Fitting a nanobody to the helices of an archaeal SprT-like protein

The site on this archaeal SprT-like domain-containing protein poses a problem of mixed chemistry. Its helices present greasy and aromatic side chains among polar and charged ones, beside a short stretch of loop. A binder must cover the nonpolar surface without burying polar groups that lack a partner. All structures and binding outcomes here come from computation, and none has been measured.

Target sequence: MRDNNWLESTFETIYEKLIPEIERENEITIRFGKFWKNKFGQISLQKDGSSQILINSFFRNKEIPEYIIHTTIAHELIHYMHGFQSPREQQFRYPHQGNIVNKELKKRGFGQLLELEKNWVRTIWWPTHKSLSSQRKSHMLFTD

Starting nanobody: EVQLVESGGGLVQAGGSLRLSCVASGITISNHVMAWYRQPPGNERDWVATIFLDLLYYADSVKGRFTVSRDNAKNTLYLQMNSLEPEDTATYYCWDNDNQIWGQGTLVTVSS

In silico complex, binder last:
């Protein structure tokens, strides 16, 4: 199982590869969050002024390819750079208008990884989610 | 002229090893996102491995057996293939994502 220490190290690696020229104007934190079916990650500005990235806790399982976590982190960092959930000046009216996130990711070298993610979501994620959800429910029954 | 030229393919017994090379000319690939794909006989081209600076990614079917690497001084991408299986039989292609170009391919045949 991947832990938050691994995730923090991975975040720093992706930050340096994706947006090394972007200054952090606040603290950015990352951890595994909730177990989601239809959501891989999110970024939110906290009351203390930090930006928090949460990654789907199903991704703790090493069955999930690392490139899925890398593209998820990268997606949230593009939101940050565009000024969403961030102290940076907002560059667009809406965070997903006009495919702006994917356009930026492609520009920064993540285009091939986005294609891998798309194929993985289409063919592998839904059966994987079903399997992991069943394992989690069985564990909870034994702990009750 | 921008070219990617693969070499190192051949016939090998199951359990064996091969190292593929992809030499780039007309471009420098040191900062490029580079990948290996393979096309089994009669099938579609499948992703094998990617190198993005020092980040390495592998398809599940080759993880632990294949290693992608790059020698910047030789402008060359490598694929080290160990513990080869008959299902690894394919034409292997080098891909430069930054330039959107393919090499011509090198055939790997793994016999039982």
């Amino acid at each position: 199982m991947r832990d938050n220490n691994w995730l923090e190290s991975t975040f720093e690696t992706i930050y340096e590869k994706l947006i090394p020229e972007i200054e952090r104007e606040n603290e950015i934190t990352i951890r595994f969050g909730k177990f989601w079916k239809n959501k891989f990650g999110q970024i939110s500005l906290q009351k203390d002024g930090s930006s928090q990235i949460l990654i789907n806790s199903f991704f703790r399982n090493k069955e999930i390819p690392e490139y899925i976590i890398h593209t998820t982190i990268a997606h949230e960092l593009i939101h940050y750079m565009h000024g969403f959930q961030s102290p940076r000046e907002q560059q667009f009216r809406y965070p997903h208008q006009g495919n702006i996130v994917n356009k930026e990711l492609k520009k920064r070298g993540f285009g091939q990884l986005l294609e891998l993610e798309k194929n993985w979501v289409r063919t592998i994620w839904w059966p994987t989610h079903k399997s992991l959800s069943s394992q989690r429910k069985s564990h909870m029954l034994f702990t009750d | 002229e921008v070219q990617l030229v693969e070499s190192g393919g051949g016939l090998v017994q199951a359990g064996g090893s091969l190292r593929l090379s992809c030499v780039a000319s007309g471009i420098t690939i040191s900062n490029h996102v580079m990948a290996w794909y393979r096309q089994p006989p009669g099938n579609e081209r499948d992703w094998v491995a990617t190198i993005f600076l020092d980040l390495l990614y592998y398809a599940d079917s080759v993880k632990g057996r294949f290693t992608v690497s790059r020698d910047n001084a030789k402008n060359t991408l490598y694929l080290q293939m160990n513990s080869l299986e008959p299902e690894d039989t394919a034409t292997y292609y080098c891909w430069d994502n930054d330039n959107q170009i393919w090499g011509q391919g090198t055939l790997v045949t793994v016999s039982s």

Numbering runs sequentially along each chain, without an antibody scheme. Initially the binder's CDR2 loop spans the target's Thr13, Lys17, Tyr67, His70, Gly109, Phe110 and Leu113. The binder's framework Trp47 lies against target Tyr67 and Leu116, while its Tyr37 and Thr50 hydrogen-bond to target Gln112. Each trial alters the best design so far and is judged against it. Swapped residues are always the binder's, and the partners they touch are the target's.

The first trial combines L55Q and Y57R in CDR2. Leu55 rests on Thr13, and Tyr57 lies against Tyr67, His70 and Leu113, hydrogen-bonding to the histidine. Predicted binding worsens sharply. No reliable pose emerges, perhaps because flexible polar chains replace two nonpolar surfaces.

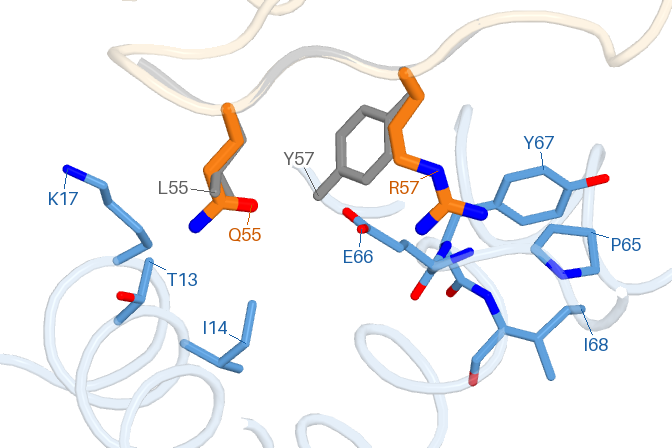
L55Q and Y57R overlaid on the earlier pose near target Thr13 and Tyr67, with old side chains gray, new ones orange and target residues blue. Each close-up shows one of several predicted models, with close polar atoms joined by dashes; the text goes by what most predictions agree on, which may be fewer bonds.

The binder is next changed at the same contacts by L55F and Y57W. What follows is a large predicted impairment. The model cannot place the variant with confidence, so aromatic character alone seems insufficient; the bulkier indole may not suit the tyrosine's space.

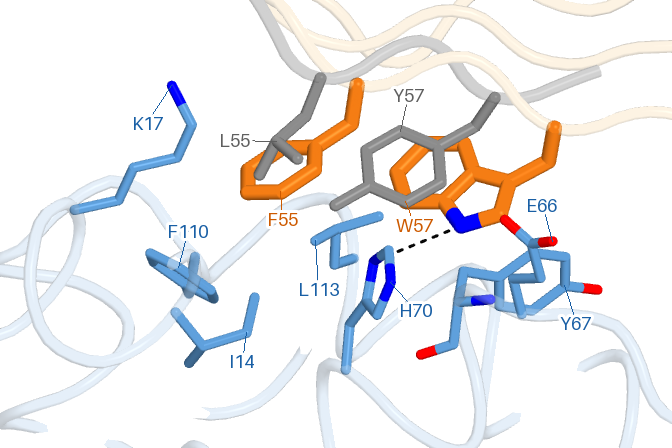
L55F and Y57W near target Ile14, Tyr67 and His70.

L53I and L55Y replace the CDR2 leucines that touch Lys17 and Thr13, respectively. The model says they weaken the interface. Ile53 keeps Lys17, Tyr55 adds His70, and binder Phe52 reaches Lys17. However, binder Val33 and Phe52 leave Gly109, and binder Asp54 loses its salt bridge to Lys17, suggesting an unfavorable shift of the loop.

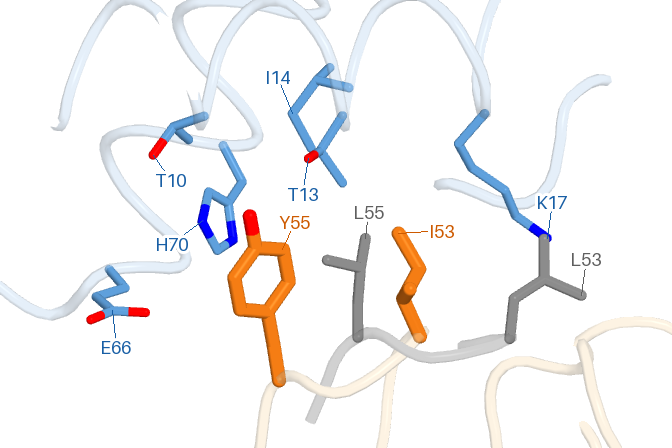
L53I and L55Y near target Thr13, Lys17 and His70.

F52M and N97D alter a CDR2 ring lying on Gly109 and Phe110 and a CDR3 amide touching Gln112. Together they impair predicted binding. Met52 trades Gly109 for Leu113, and Asp97 adds a hydrogen bond to the Gln112 backbone. Losing cover over Gly109 may outweigh these gains.

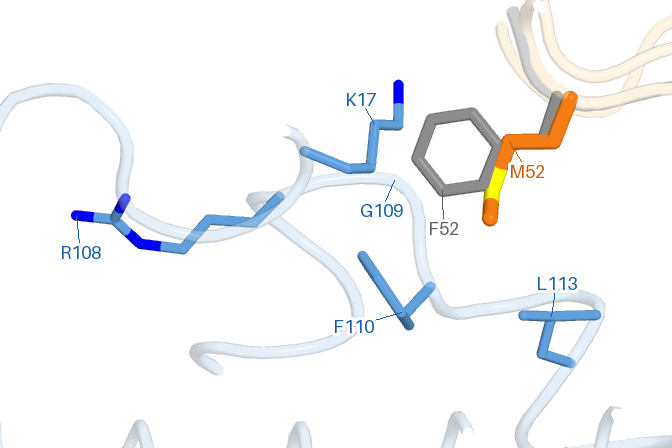
F52M near target Gly109, Phe110 and Leu113.

L53F, D54N, Y57E and N97S act on both Lys17 contacts, the tyrosine's patch around His70, and a contact with Gln112. The computed consequence is much poorer binding. The pose is uncertain, and putting a carboxylate where a ring covered Tyr67 and Leu113 is one plausible cost.

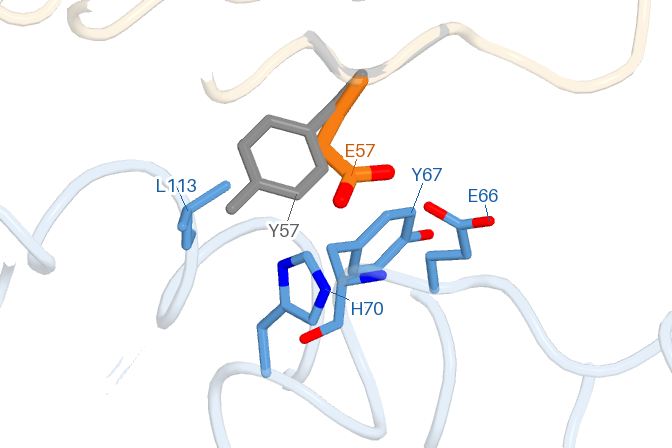
Y57E overlaid on the earlier pose near target Glu66, Tyr67, His70 and Leu113.

V33Y, A35L, W95S and N97E change CDR1 and CDR3, where Val33 touches Gly109, Asn97 rests on Gln112, and Ala35 and Trp95 graze that glutamine. Severe impairment is predicted. Without a dependable pose, crowding by the larger residues and loss of the tryptophan's support remain conjectures.

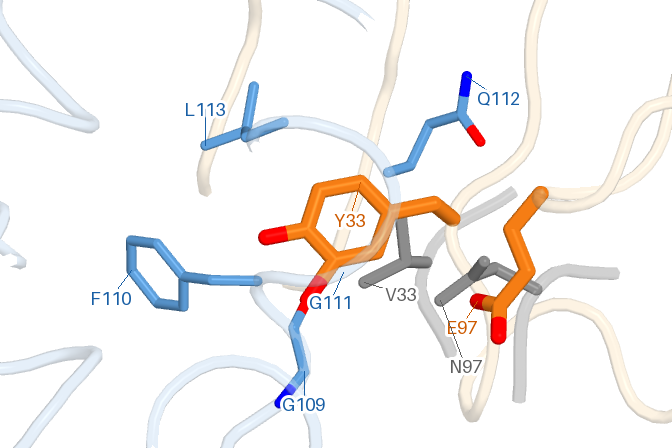
V33Y and N97E near target Gly109 to Leu113.

F52M, L55F, Y57L and N97L replace the residues on Phe110, Thr13, His70 and Gln112, respectively. The model finds the interface greatly weakened. It settles on no trustworthy arrangement, possibly because the leucines cannot supply the hydrogen bonding available to tyrosine and asparagine.

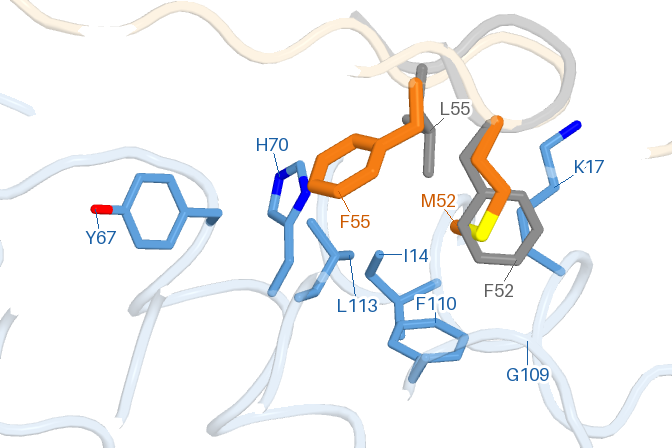
F52M and L55F overlaid on the earlier pose near target Ile14, His70 and Phe110.

L53W and L55F put rings in place of the leucines on Lys17 and Thr13. The pair improves predicted binding and is carried forward. Trp53 touches Lys17, Leu18 and Phe110, while Phe55 touches Thr13, Ile14 and His70. Each ring now spans separate helices, probably covering nonpolar surface beyond a leucine's reach. The earlier variants with Phe55 all lacked both Trp53 and Tyr57, which may account for the contrast.

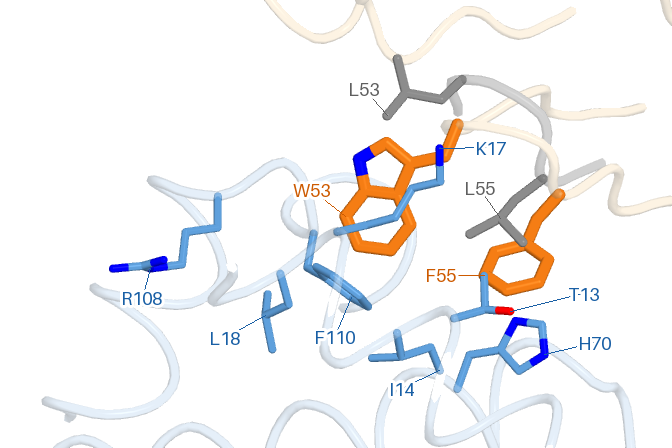
L53W and L55F near target Ile14, Lys17, Leu18, His70 and Phe110.

F55L and N97H remove the ring on Thr13, Ile14 and His70 and the amide on Gln112. Binding is predicted to worsen greatly. His97 touches Gly111 and hydrogen-bonds to the Gln112 backbone, but Leu55 only brushes its neighbors. Binder Trp53 loses Leu18, Phe52 loses Leu113, and Val33 moves from Gly109 to Gln112, suggesting a generally looser fit.

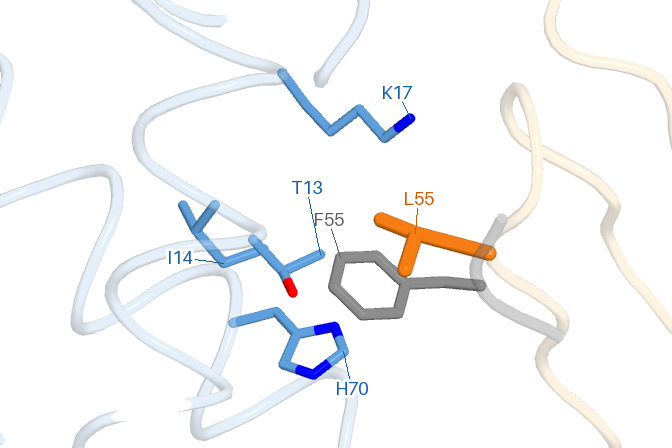
F55L near target Thr13, Ile14, Lys17 and His70.

The binder is then changed by A35R, F52V, D54R and F55L. Ala35 grazes Gln112, Phe52 covers Gly109, Phe110 and Leu113, Asp54 pairs with Lys17, and Phe55 spans Ile14 and His70. A large computed impairment follows. No convincing pose is found; two rings are gone, and Arg54 might repel the lysine.

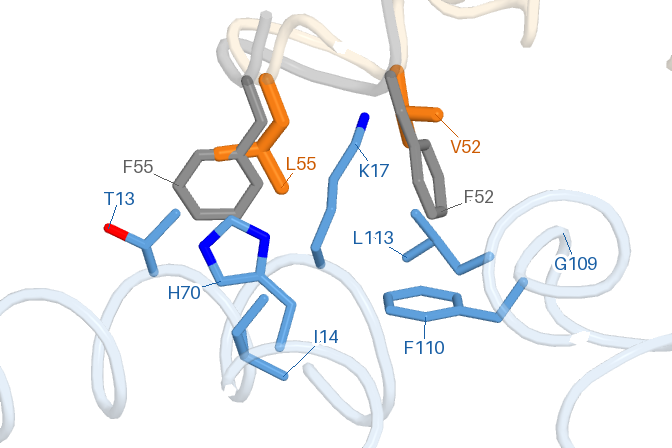
F52V and F55L near target Ile14, His70 and Phe110.

F52Q and D54E revisit the ring on Phe110 and the salt bridge to Lys17. In the model they weaken the interface. Gln52 hydrogen-bonds to the Gly109 backbone and keeps Leu113 but loses Phe110. Glu54 abandons the salt bridge for contact with Thr13, and binder Val33 leaves Gly109. One hydrogen bond apparently cannot repay these losses.

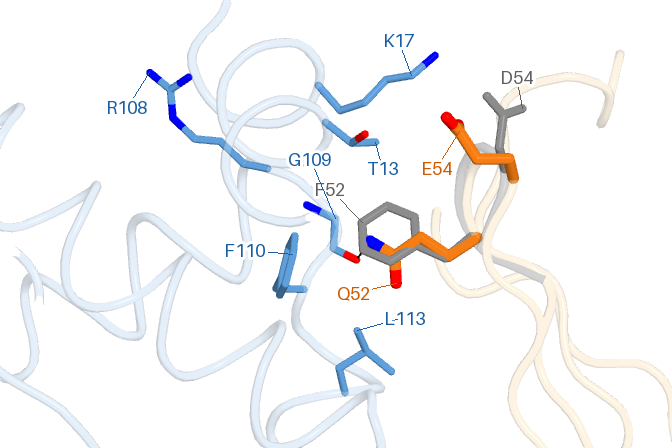
F52Q and D54E near target Thr13, Lys17, Gly109 and Phe110.

V33T, F52M, N97D and D98Q alter the residues on Gly109, Phe110 and Gln112, plus an aspartate with no steady partner. The set improves predicted binding and becomes the best design so far. Thr33 hydrogen-bonds to the Gly109 backbone, Asp97 to the backbone of Gly111 and Gln112, and Gln98 skims Gly109. Met52 holds Phe110 and Leu113. Binder Ala35 settles onto Gln112 and Trp53 gains Ile14, although Asp54 loses its salt bridge.

Backbone amides at the start of a helix often lack partners, which could suit the carboxylate of Asp97. Yet F52M with N97D fared worse on the starting design, so their value seems to depend on context, perhaps on Thr33 engaging the glycine that Met52 leaves.

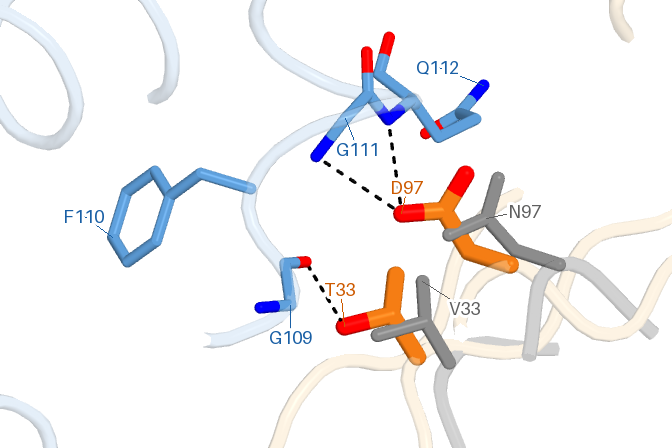
V33T and N97D near target Gly109, Gly111 and Gln112.

F55I and Y57F replace the ring on Thr13, Ile14 and His70 and remove the hydroxyl from the ring on Tyr67, His70 and Leu113. Predicted binding worsens. Phe57 keeps its packing and adds Glu66 but loses the hydrogen bond to His70. Ile55 hardly reaches Thr13 and His70, and binder Trp53 loses Ile14. Either the missing bond or the thinner packing could be responsible.

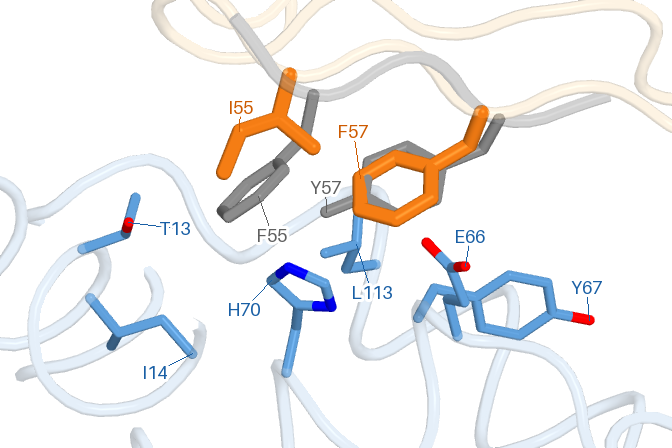
F55I and Y57F near target Thr13, Ile14, Tyr67 and His70.

T50V, F55Y, Y57E and D97R change a hydrogen-bond partner of Gln112, both rings on His70, and the aspartate bound to the Gly111 and Gln112 backbone. What follows is a steep predicted loss. The pose is unresolved, but valine lacks the hydroxyl, and arginine would be a poor acceptor for backbone amides.

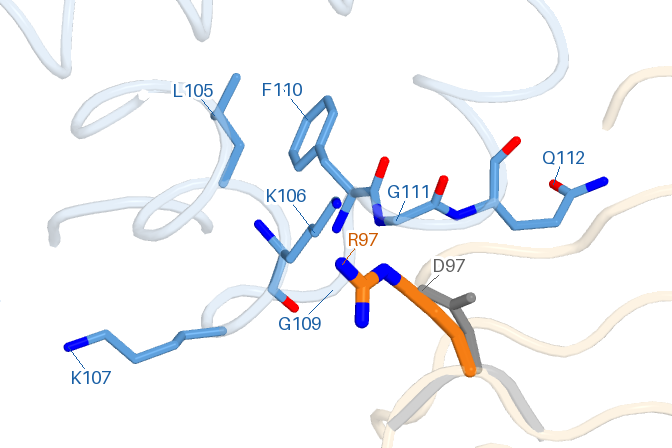
D97R overlaid on the earlier pose near target Gly111 and Gln112.

M52L, W53Y, F55L and Q98D replace the three residues covering Ile14, Leu18, Phe110 and Leu113, and the glutamine skimming Gly109. The model says the interface weakens. Leu52 touches Lys17 and Phe110, Tyr53 touches Glu16 and Lys17, and Leu55 keeps Thr13 and His70. Asp98 and binder Asn31 form polar bonds to Lys17, while binder Ala35 and Tyr37 lose Gln112 and Trp47 loses Tyr67. The binder appears to slide toward the lysine at the expense of its nonpolar contacts.

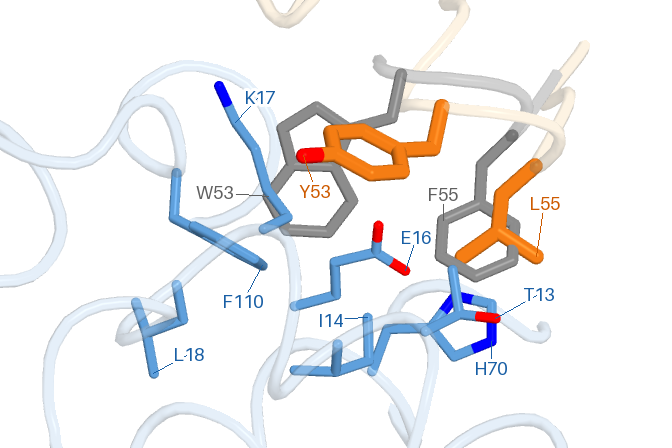
W53Y and F55L near target Ile14, Glu16, Lys17 and Leu18.

M52Q, F55I, Y57L and D97R affect the contacts with Phe110, Ile14, His70 and the backbone at Gly111. They heavily impair predicted binding. No firm pose remains to apportion the cost among a lost methionine, two lost rings and a reversed charge.

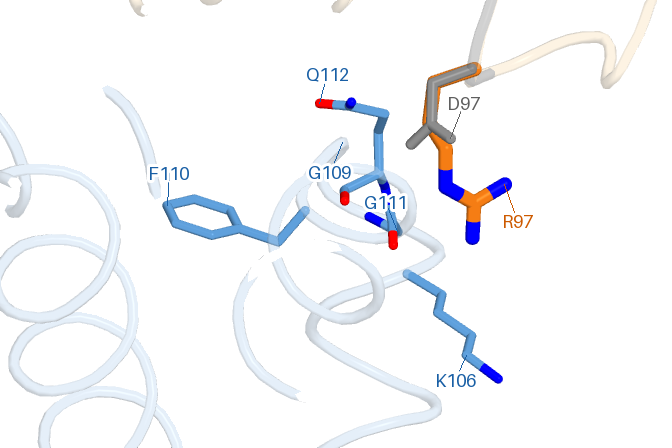
D97R overlaid on the earlier pose near target Gly109 to Gln112.

T33S and A35V adjust the CDR1 residues that hydrogen-bond to Gly109 and rest on Gln112. Predicted binding holds about level, and the swaps are not kept. Ser33 preserves the bond and, with binder Gln98, packs against Gly109. Val35 touches Gln112, but binder Tyr37 loses its bond to that residue and Thr50 its packing. Gains and losses seem to cancel.

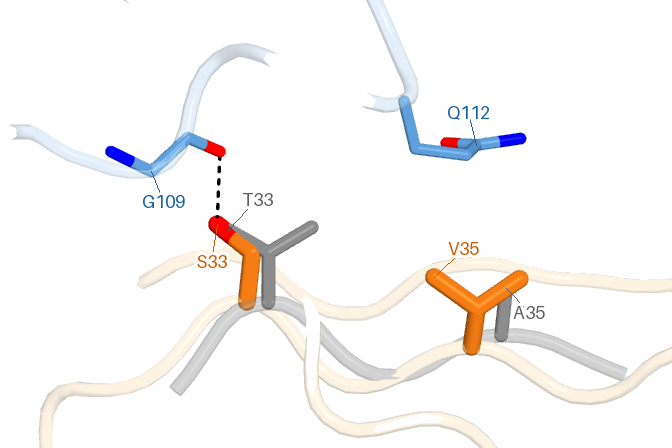
T33S and A35V near target Gly109 and Gln112.

The binder is changed by T33H, W53F, Y57V and D97Y, replacing both residues bonded to the Gly109 to Gln112 backbone and the rings on Leu18 and Tyr67. The predicted impairment is large. Placement is uncertain, perhaps because bulk crowds the backbone while smaller residues uncover the helices.

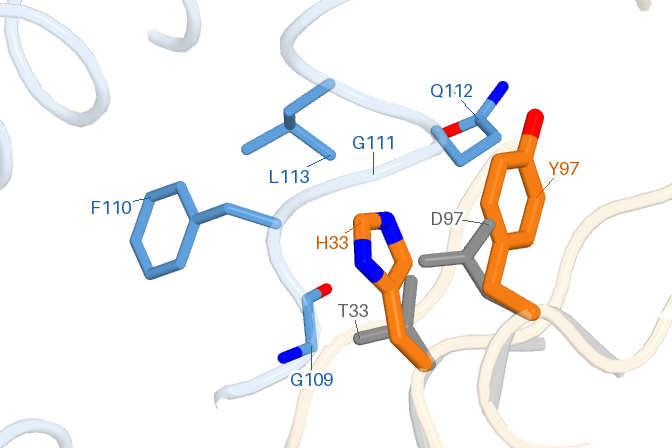
T33H and D97Y overlaid on the earlier pose near target Gly109 to Leu113.

The best design overall carries V33T, F52M, L53W, L55F, N97D and D98Q. It is predicted to bind far better than the starting nanobody, with a confidently modelled interface.

Final sequence: EVQLVESGGGLVQAGGSLRLSCVASGITISNHTMAWYRQPPGNERDWVATIMWDFLYYADSVKGRFTVSRDNAKNTLYLQMNSLEPEDTATYYCWDDQNQIWGQGTLVTVSS

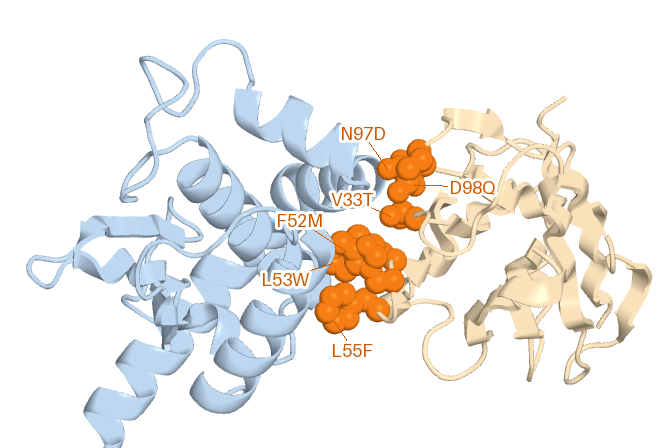
The final complex, with the target pale blue, the binder pale orange and side chains that differ from the start as orange spheres.

For this target, the predictions favor broad rings across the helices: binder Trp53 on target Ile14, Lys17, Leu18 and Phe110, Phe55 on Thr13, Ile14 and His70, and Tyr57 on Tyr67 and Leu113 with a hydrogen bond to His70. Position 52 suits a sizeable nonpolar side chain against Phe110 and Leu113, and framework Trp47 covers Tyr67 and Leu116. At the other edge they favor compact polar residues: threonine or serine at binder position 33 for the Gly109 backbone, and aspartate at 97 for that of Gly111 and Gln112, with Tyr37 and Thr50 also meeting Gln112.

The predictions discourage replacing Tyr57, shrinking the rings at 53 and 55, making 52 polar, or putting bulky residues at 33 and 97. A salt bridge to target Lys17 appears dispensable. Because every trial combines swaps, these preferences are inferences from combinations, and no single residue's contribution is isolated.